# Mutations in a minibinder designed against an anti-sigma factor antagonist

Target, an anti-sigma factor antagonist from unclassified Acaryochloridaceae (possibly a single domain): MSSTVIVLQPQNLLDGATSEILRQEINLALSQGADIILIDCQQLSYMDSSGLGSLVLALKSVREASCRLALCSLCPQVAFLFELTNTDQVFDIYVNRQAFDNHLQAT

Starting design, a 91-residue minibinder: SKFDKKKFAEKLDKAIDIYKNGSKEEKEKAYELIFQLIYVGVENGLGLEDLKKYGIVEEFREIIKNGMRELYKKNGLDVEELEEFFKEVEQ

The predicted pose of the binder on its target:
Amino acid sequence: MSSTVIVLQPQNLLDGATSEILRQEINLALSQGADIILIDCQQLSYMDSSGLGSLVLALKSVREASCRLALCSLCPQVAFLFELTNTDQVFDIYVNRQAFDNHLQAT
Amino acid sequence: SKFDKKKFAEKLDKAIDIYKNGSKEEKEKAYELIFQLIYVGVENGLGLEDLKKYGIVEEFREIIKNGMRELYKKNGLDVEELEEFFKEVEQ
Repeated sequence: MSSTVIVLQPQNLLDGATSEILRQEINLALSQGADIILIDCQQLSYMDSSGLGSLVLALKSVREASCRLALCSLCPQVAFLFELTNTDQVFDIYVNRQAFDNHLQAT
Repeated sequence: SKFDKKKFAEKLDKAIDIYKNGSKEEKEKAYELIFQLIYVGVENGLGLEDLKKYGIVEEFREIIKNGMRELYKKNGLDVEELEEFFKEVEQ
């Protein structure tokens, strides 16, 4: 039995408005039966507190659906927000897409 | 490198002061400036330990947490649930 992984690639910045769009994409992925949702942040250069709050909210929804939420390729500013608030303790964060793929294969 | 950590801290302290004491519009602008300053600092190699040296980490953390609280309030969500989340991750 293989896991269904859906990859989302937010662009540029994650603030109140754009994170609302991302949460809608996450909800769509859940309705499509995703087992894992990977947010590939390679193209994301900025996040504010509304963006982080929206991710925390999304994490709850994903867990309630018995799905897993992961992030990868955080830029320094975004990684700093997770570290500052200690939210990196509850989010599955990978250095890049390859690290995520390697972990998935090992499990 | 052209990056001046002392001037950075002075600019950030000023922006935080405006955030705490300004009008609604000044707070919104100061909020954006704070994030831009942190962005520049982190891109120039500043980490959490560097910010602790200038004594601004606790204020900045609270500003971020308040922004998250405001998101919850605007969406009619349970702010106490967010507070329990903070308590859990800050242990």

The site is a largely helical face of the target, where one stretch running from Tyr46 to Lys60 adjoins another running from Pro76 to Val90. The binder meets it with helices 2 through 5. All structures and outcomes here are computed, and none comes from a binding measurement.

Each variant is made from, and compared with, the working design, meaning the best one so far. Mutated positions belong to the binder, and the residues they contact belong to the target. Mutations come in pairs, so their individual contributions can only be inferred.

## Y72Q and V89L

Tyr72 in helix 4 grazes target Gly53, Val56 and Leu57, while Val89 in helix 5 rests on Asn86 and Val90. Predicted affinity is much lower, and the starting design is kept. Gln72 packs against Leu57 and Leu89 additionally reaches Thr87, so the contacts do not explain the drop.

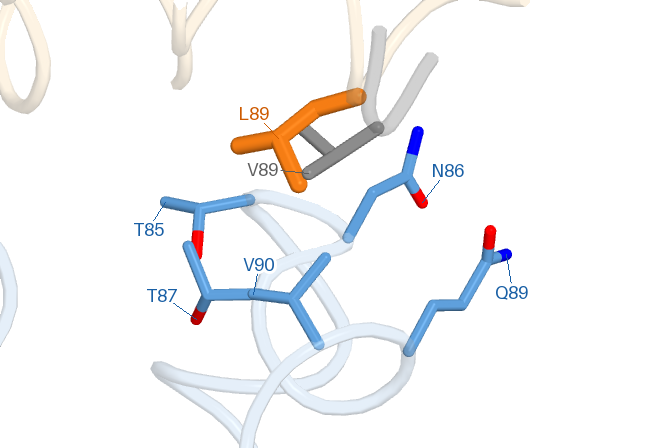
V89L near target Asn86, Thr87 and Val90, with the old side chain gray, the new one orange and target residues blue. The close-ups each come from a single predicted structure, whose polar contacts are dashed; the discussion ignores those that don't recur across predictions.

## L48I and L71F

Leu48 in helix 3 contacts target Phe80 and Glu83, and Leu71 in helix 4 covers Ser50, Gly53 and Ser54. The calculation favors this variant, which becomes the working design. Ile48 adds Leu84, Phe71 adds Ser19, and binder Glu88 gains a salt bridge to target Arg63. A flat ring may suit the shallow surface formed by glycine and serines.

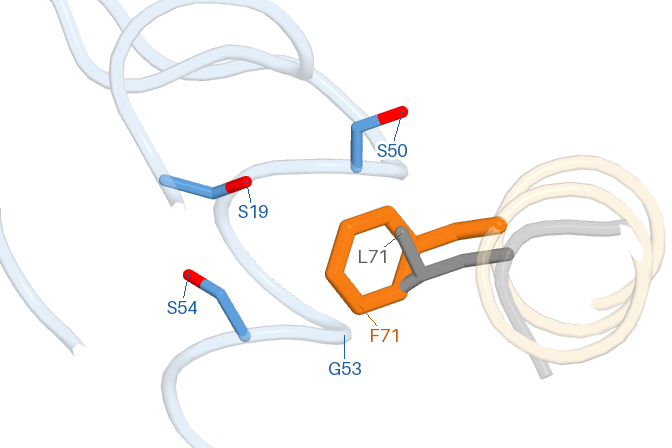
L71F with target Ser19, Ser50, Gly53 and Ser54.

## F71M and E88R

Phe71 lies on that shallow surface, and Glu88 in helix 5 touches target Val90 as well as pairing with Arg63. Predicted affinity is essentially unchanged, and neither mutation is adopted. Met71 gives up only Ser19, while Arg88 has no stable partner. Both the ring and the salt bridge therefore appear dispensable.

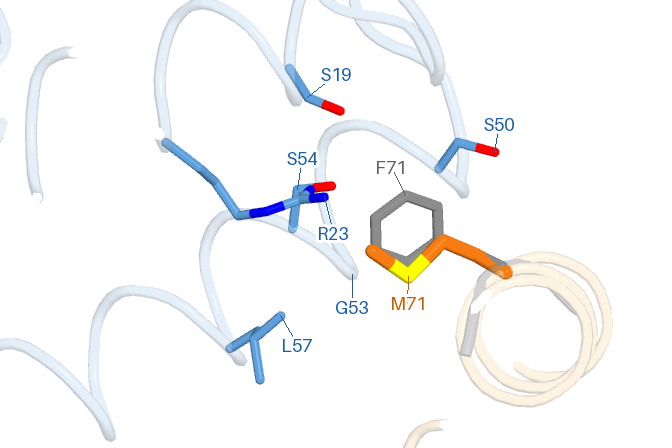
F71M with target Ser19, Ser50, Gly53 and Ser54.

## L51E and I63L

Leu51 in helix 3 sits against target Phe80, and Ile63 in helix 4 brushes Ser49. The pair is expected to reduce affinity and is dropped. Neither new residue holds a target contact. Glutamate is probably a poor substitute for a nonpolar neighbor of Phe80.

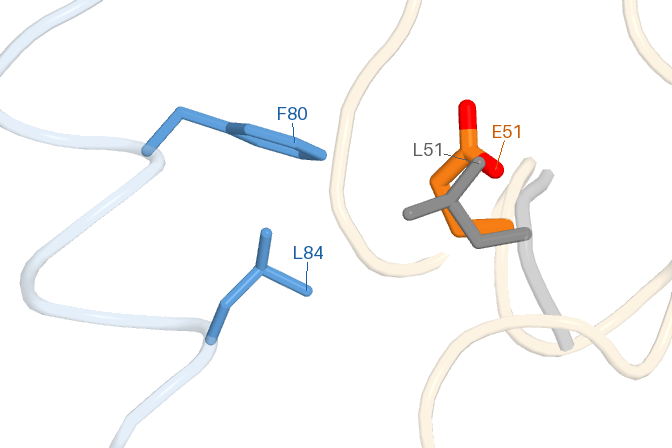
L51E near target Phe80 and Leu84.

## L46I and I64V

Leu46, in a loop, only skims target Phe80. Ile64 in helix 4 contacts Thr85 and hydrogen-bonds through its backbone to Ser49. These mutations are expected to enhance affinity, and both enter the working design. Ile46 remains peripheral, whereas Val64 keeps both interactions and adds Leu84. The shorter side chain may fit this spot more closely.

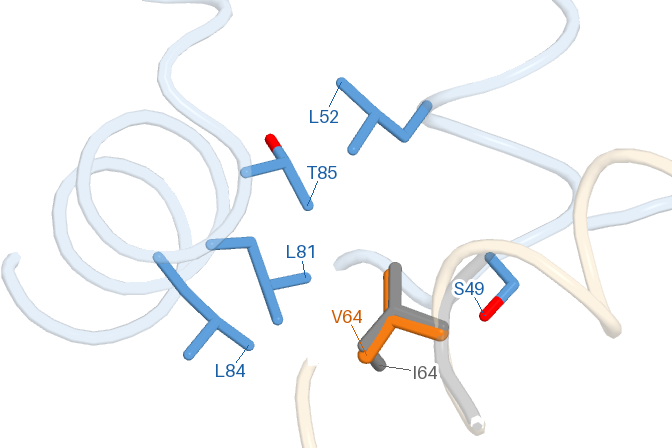
I64V with target Ser49, Leu84 and Thr85.

## L51I and Y72L

Leu51 contacts target Phe80, and Tyr72 now rests on Gly53 and hydrogen-bonds to the Leu57 backbone. The variant is disfavored by the calculation and set aside. Ile51 only grazes Phe80 and Leu84, while Leu72 packs against Gly53, Val56 and Leu57 without the hydrogen bond. The added packing seemingly fails to offset these losses.

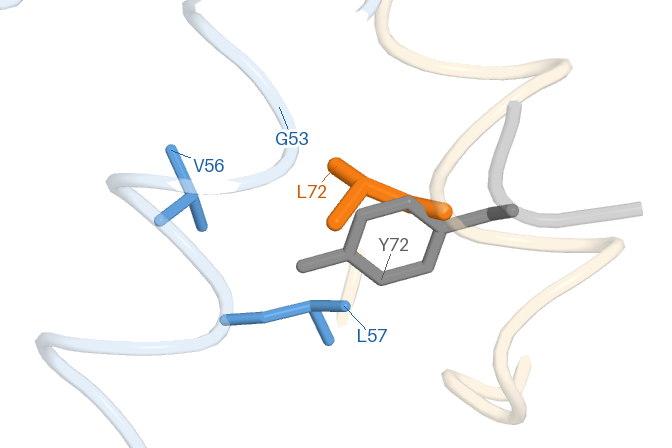
Y72L with target Gly53, Val56 and Leu57.

## F35I and R61L

Phe35 in helix 2 spans target Tyr46, Asp48 and Leu81. Arg61 in helix 4 lies against Leu84 and hydrogen-bonds to its backbone. Predicted affinity is lower, so the working design stands. Leu61 touches Leu84 and Thr85 but cannot make that bond. Ile35 loses steady contact with the target, probably for lack of reach.

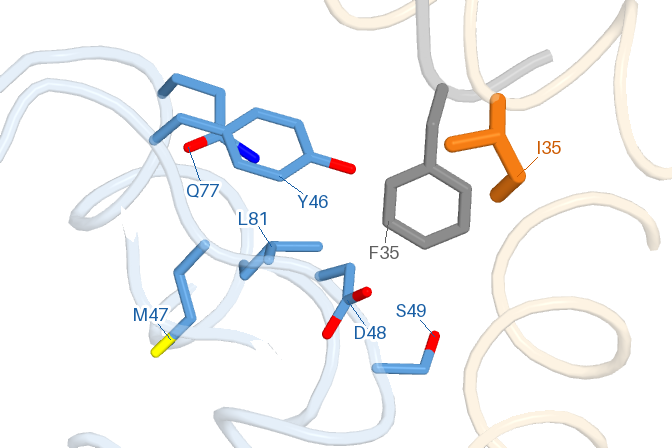
F35I near target Tyr46, Asp48 and Leu81.

## F35A and F71R

Here the rings that cover target Tyr46, Asp48 and Leu81 (Phe35) and the serine-rich surface around Gly53 (Phe71) are both replaced. This is expected to hurt binding and is not retained. Ala35 makes no lasting contact. Arg71 forms a salt bridge with Glu20 and hydrogen bonds to Ser54 and the Gly16 backbone, but it leaves Gly53 and approaches the like-charged Arg23. These polar gains apparently do not repay the lost packing.

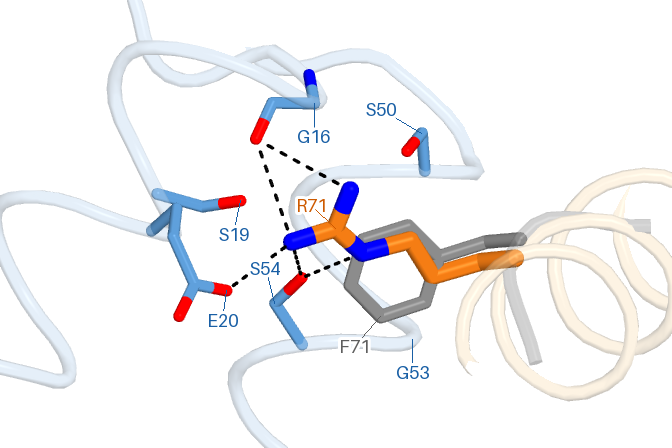
F71R with target Gly16, Glu20, Ser50 and Ser54.

## F60Y and V64T

In helix 4, Phe60 contacts target Phe80 and Leu84, and Val64 contacts Leu84, Thr85 and Ser49. The calculation disfavors the pair, leaving the working design as it is. Tyr60 keeps both partners, but Thr64 retains only Thr85. Each mutation adds a hydroxyl to a mostly nonpolar region, where shedding water may be costly.

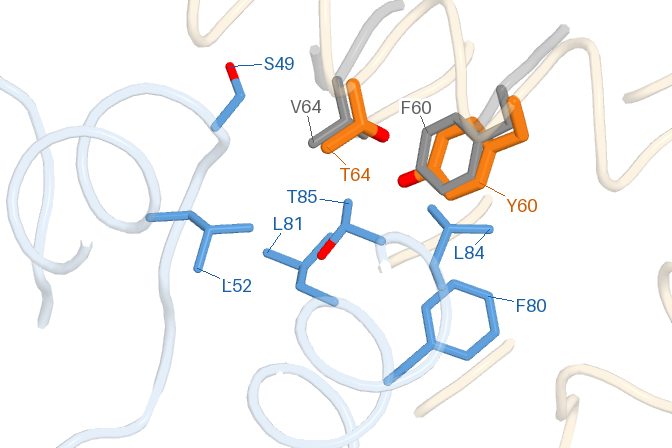
V64T and F60Y near target Ser49, Phe80, Leu84 and Thr85.

## F35N and M68K

Phe35 bridges target Tyr46, Asp48 and Leu81, while Met68 in helix 4 nestles against Ser49, Leu52 and Gly53. The variant is expected to reduce affinity sharply and is discarded. Asn35 hydrogen-bonds to Tyr46 but loses the other two partners. Lys68 keeps Leu52 and Gly53, likely at the cost of placing an unpaired charge there.

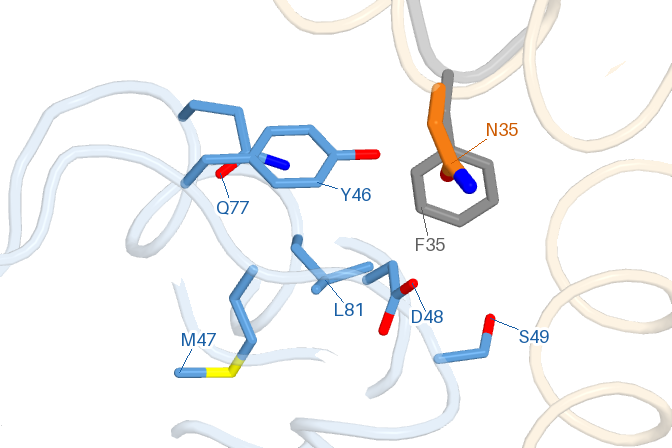
F35N near target Tyr46, Asp48 and Leu81.

## V42G and M68Y

Val42 in helix 2 rests on target Pro76 and Phe80, and Met68 on Ser49, Leu52 and Gly53. Predicted affinity falls far below that of the working design, which is kept. Gly42 scarcely reaches its neighbors, and glycine can also destabilize a helix. Tyr68 keeps all three partners, but its rigid bulk may shift the fit, since binder Ile48 and Phe60 both lose target Phe80.

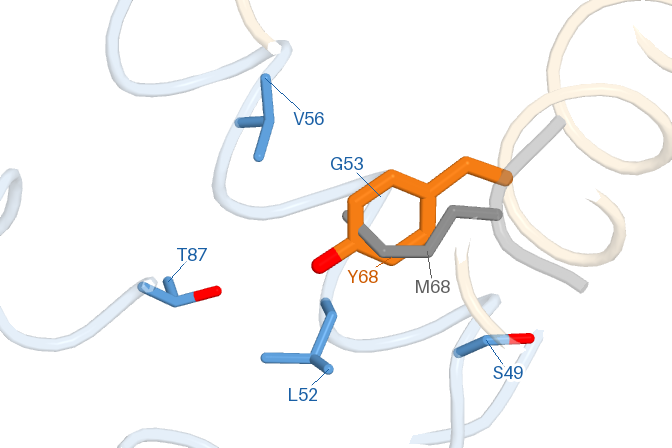
M68Y with target Ser49, Leu52 and Gly53.

## V64A and Y72V

Val64 contacts target Leu84, Thr85 and Ser49, and Tyr72 engages Gly53 and the Leu57 backbone. Strongly disfavored by the calculation, this pair goes no further. Ala64 keeps only its backbone bond to Ser49, and Val72 touches only Leu57. Shrinking both side chains probably leaves helix 4 poorly seated.

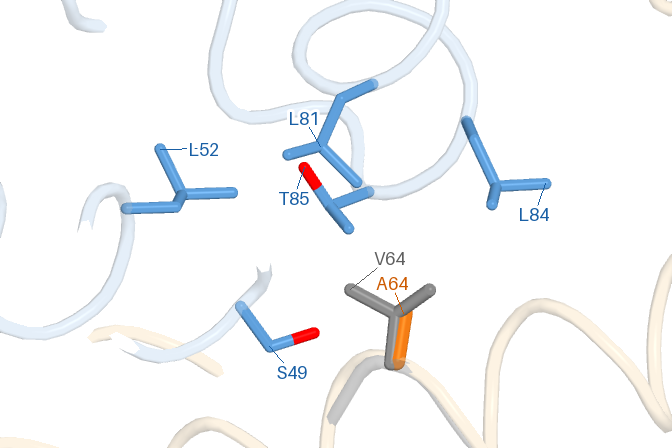
V64A near target Ser49, Leu84 and Thr85.

## F35K and L51V

Phe35 packs against target Tyr46, Asp48 and Leu81, and Leu51 against Phe80. The mutations are expected to hurt considerably, and neither is kept. Val51 still reaches Phe80, but Lys35 merely brushes Tyr46 and forms no salt bridge with Asp48. Loss of the ring's packing is a plausible cause.

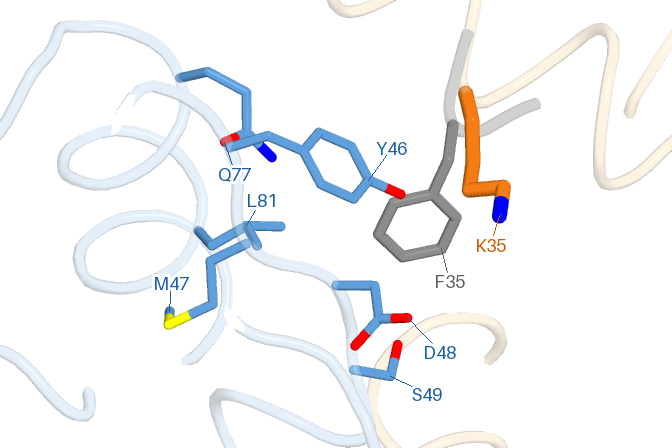
F35K near target Tyr46, Asp48 and Leu81.

## L51V and I63N

Leu51, beside target Phe80, now changes together with Ile63, which lightly touches Ser49. Predicted affinity is much lower, and the working design stays. Val51 retains Phe80, and Asn63 has no steady partner. Elsewhere, binder Tyr31 loses its hydrogen bond to Ser49, and Phe35 loses Tyr46 and Asp48. This suggests an indirect effect on how the binder's helices pack.

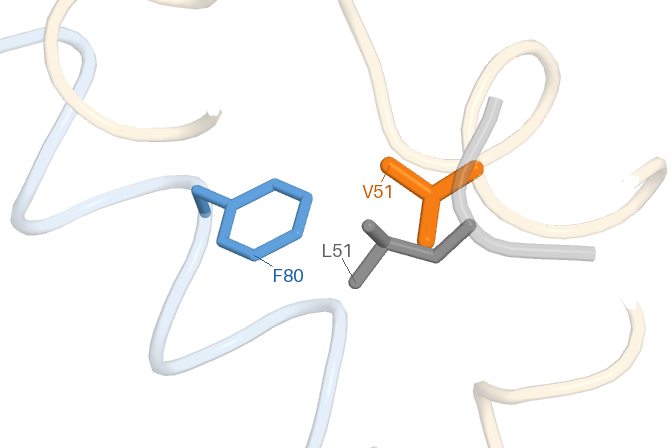
L51V with target Phe80.

## V64W and V89N

Val64 sits by target Ser49, Leu84 and Thr85, and Val89 by Asn86 and Val90. The calculation heavily disfavors the variant, so it is dropped. Trp64 contacts Asp48, Ser49, Leu52, Leu81 and Thr85, but the backbone bond to Ser49 disappears. Asn89 trades Val90 for hydrogen bonds to the Thr85 and Asn86 backbone. Tryptophan may wedge the surfaces apart, as binder Phe35, Phe60 and Arg61 each lose a contact.

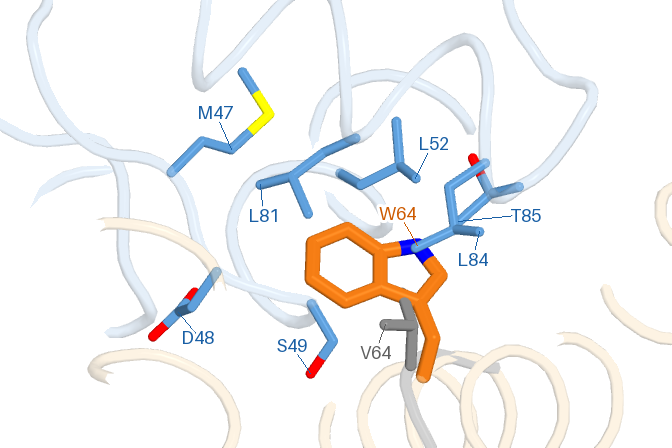
V64W with target Asp48, Ser49, Leu52, Leu81 and Thr85.

## V57H and F60L

Both positions lie in helix 4, where Val57 skims target Leu84 and Phe60 contacts Phe80 and Leu84. Predicted affinity is higher, and this variant becomes the working design. His57 remains marginal, Leu60 keeps only Leu84, and binder Phe35 regains the Ser49 contact it had at the start. A smaller residue at 60 may let its neighbors settle, though the contacts explain little of the gain.

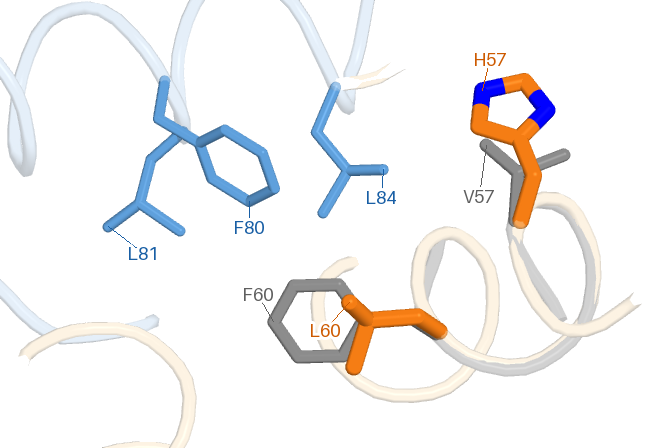
F60L and V57H near target Phe80, Leu81 and Leu84.

## Y31L and L60A

Tyr31 in helix 2 hydrogen-bonds to the backbone of target Ser49, and Leu60 touches Leu84. The calculation shows no clear preference, so the working design is retained. Leu31 loses steady contact, while Ala60 still meets Leu84. Neither the hydrogen bond nor bulk at 60 seems essential.

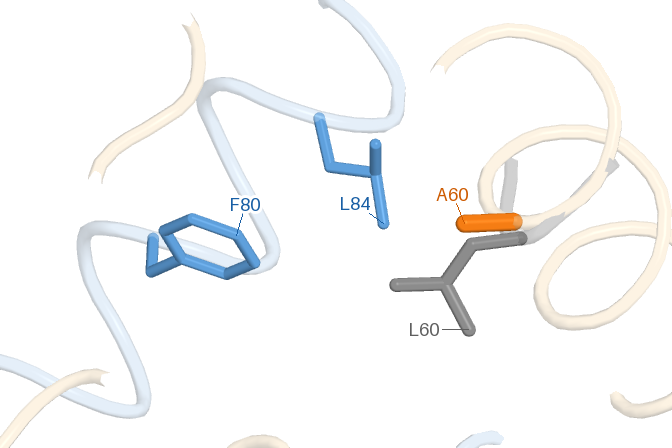
L60A with target Phe80 and Leu84.

## F35L and M68N

Phe35 covers target Tyr46, Asp48, Ser49 and Leu81, and Met68 covers Ser49, Leu52 and Gly53. The pair is expected to reduce affinity greatly and is not adopted. Leu35 only grazes Tyr46 and Asp48, Asn68 keeps only Ser49, and binder Tyr31 and Val64 lose their hydrogen bonds to Ser49. Both replacements are probably too short to hold this region in place.

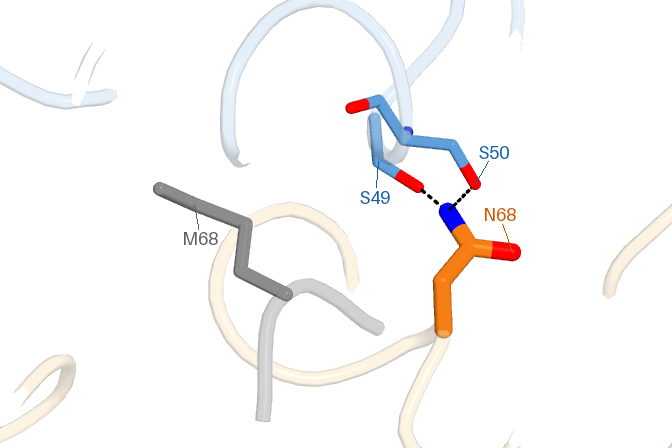
M68N near target Ser49 and Ser50, with the old binder superposed on the new pose.

## The final design

The best design overall carries L46I, L48I, V57H, F60L, I64V and L71F. Its predicted affinity is much higher than that of the starting design, and its interface is modelled with confidence.

Final sequence: SKFDKKKFAEKLDKAIDIYKNGSKEEKEKAYELIFQLIYVGVENGIGIEDLKKYGIHEELREIVKNGMREFYKKNGLDVEELEEFFKEVEQ

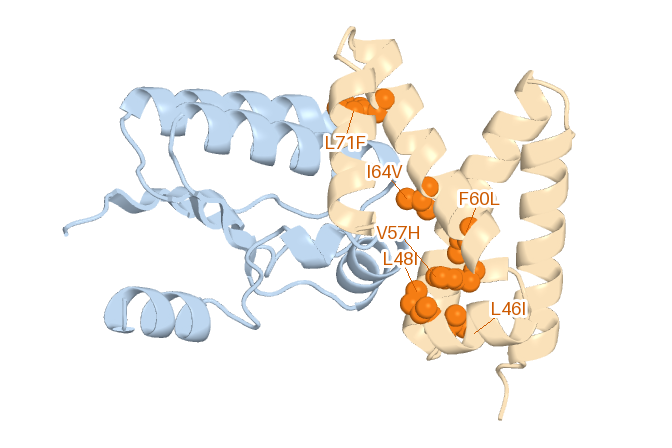
The final complex, with the target pale blue, the binder pale orange and side chains that differ from the start as orange spheres.

## What the predictions favor

The predictions favor close nonpolar packing across this face. Binder Phe35, over target Tyr46 and Leu81, and binder Met68, against Leu52 and Gly53, appear central, as every variant replacing either is disfavored. Position 64 seems to need a compact hydrophobic residue such as valine beside target Leu84 and Thr85, and variants with alanine, threonine or tryptophan there fare worse.

Target Phe80 is enclosed by binder Ile38, Val42, Ile48 and Leu51, with leucine preferred at 51 over the alternatives tried. Phenylalanine or methionine at 71 suits the shallow surface around target Gly53, and the predictions support keeping Tyr72 and Val89. Position 60 accepts leucine or alanine, while the polar contacts of binder Tyr31 and Glu88 appear optional.

The changes to avoid are adding charges or hydroxyls within the nonpolar contacts, shortening the side chains at 35 and 68, and placing bulky rings at 64 or 68. In these predictions, new hydrogen bonds and salt bridges do not make up for lost packing.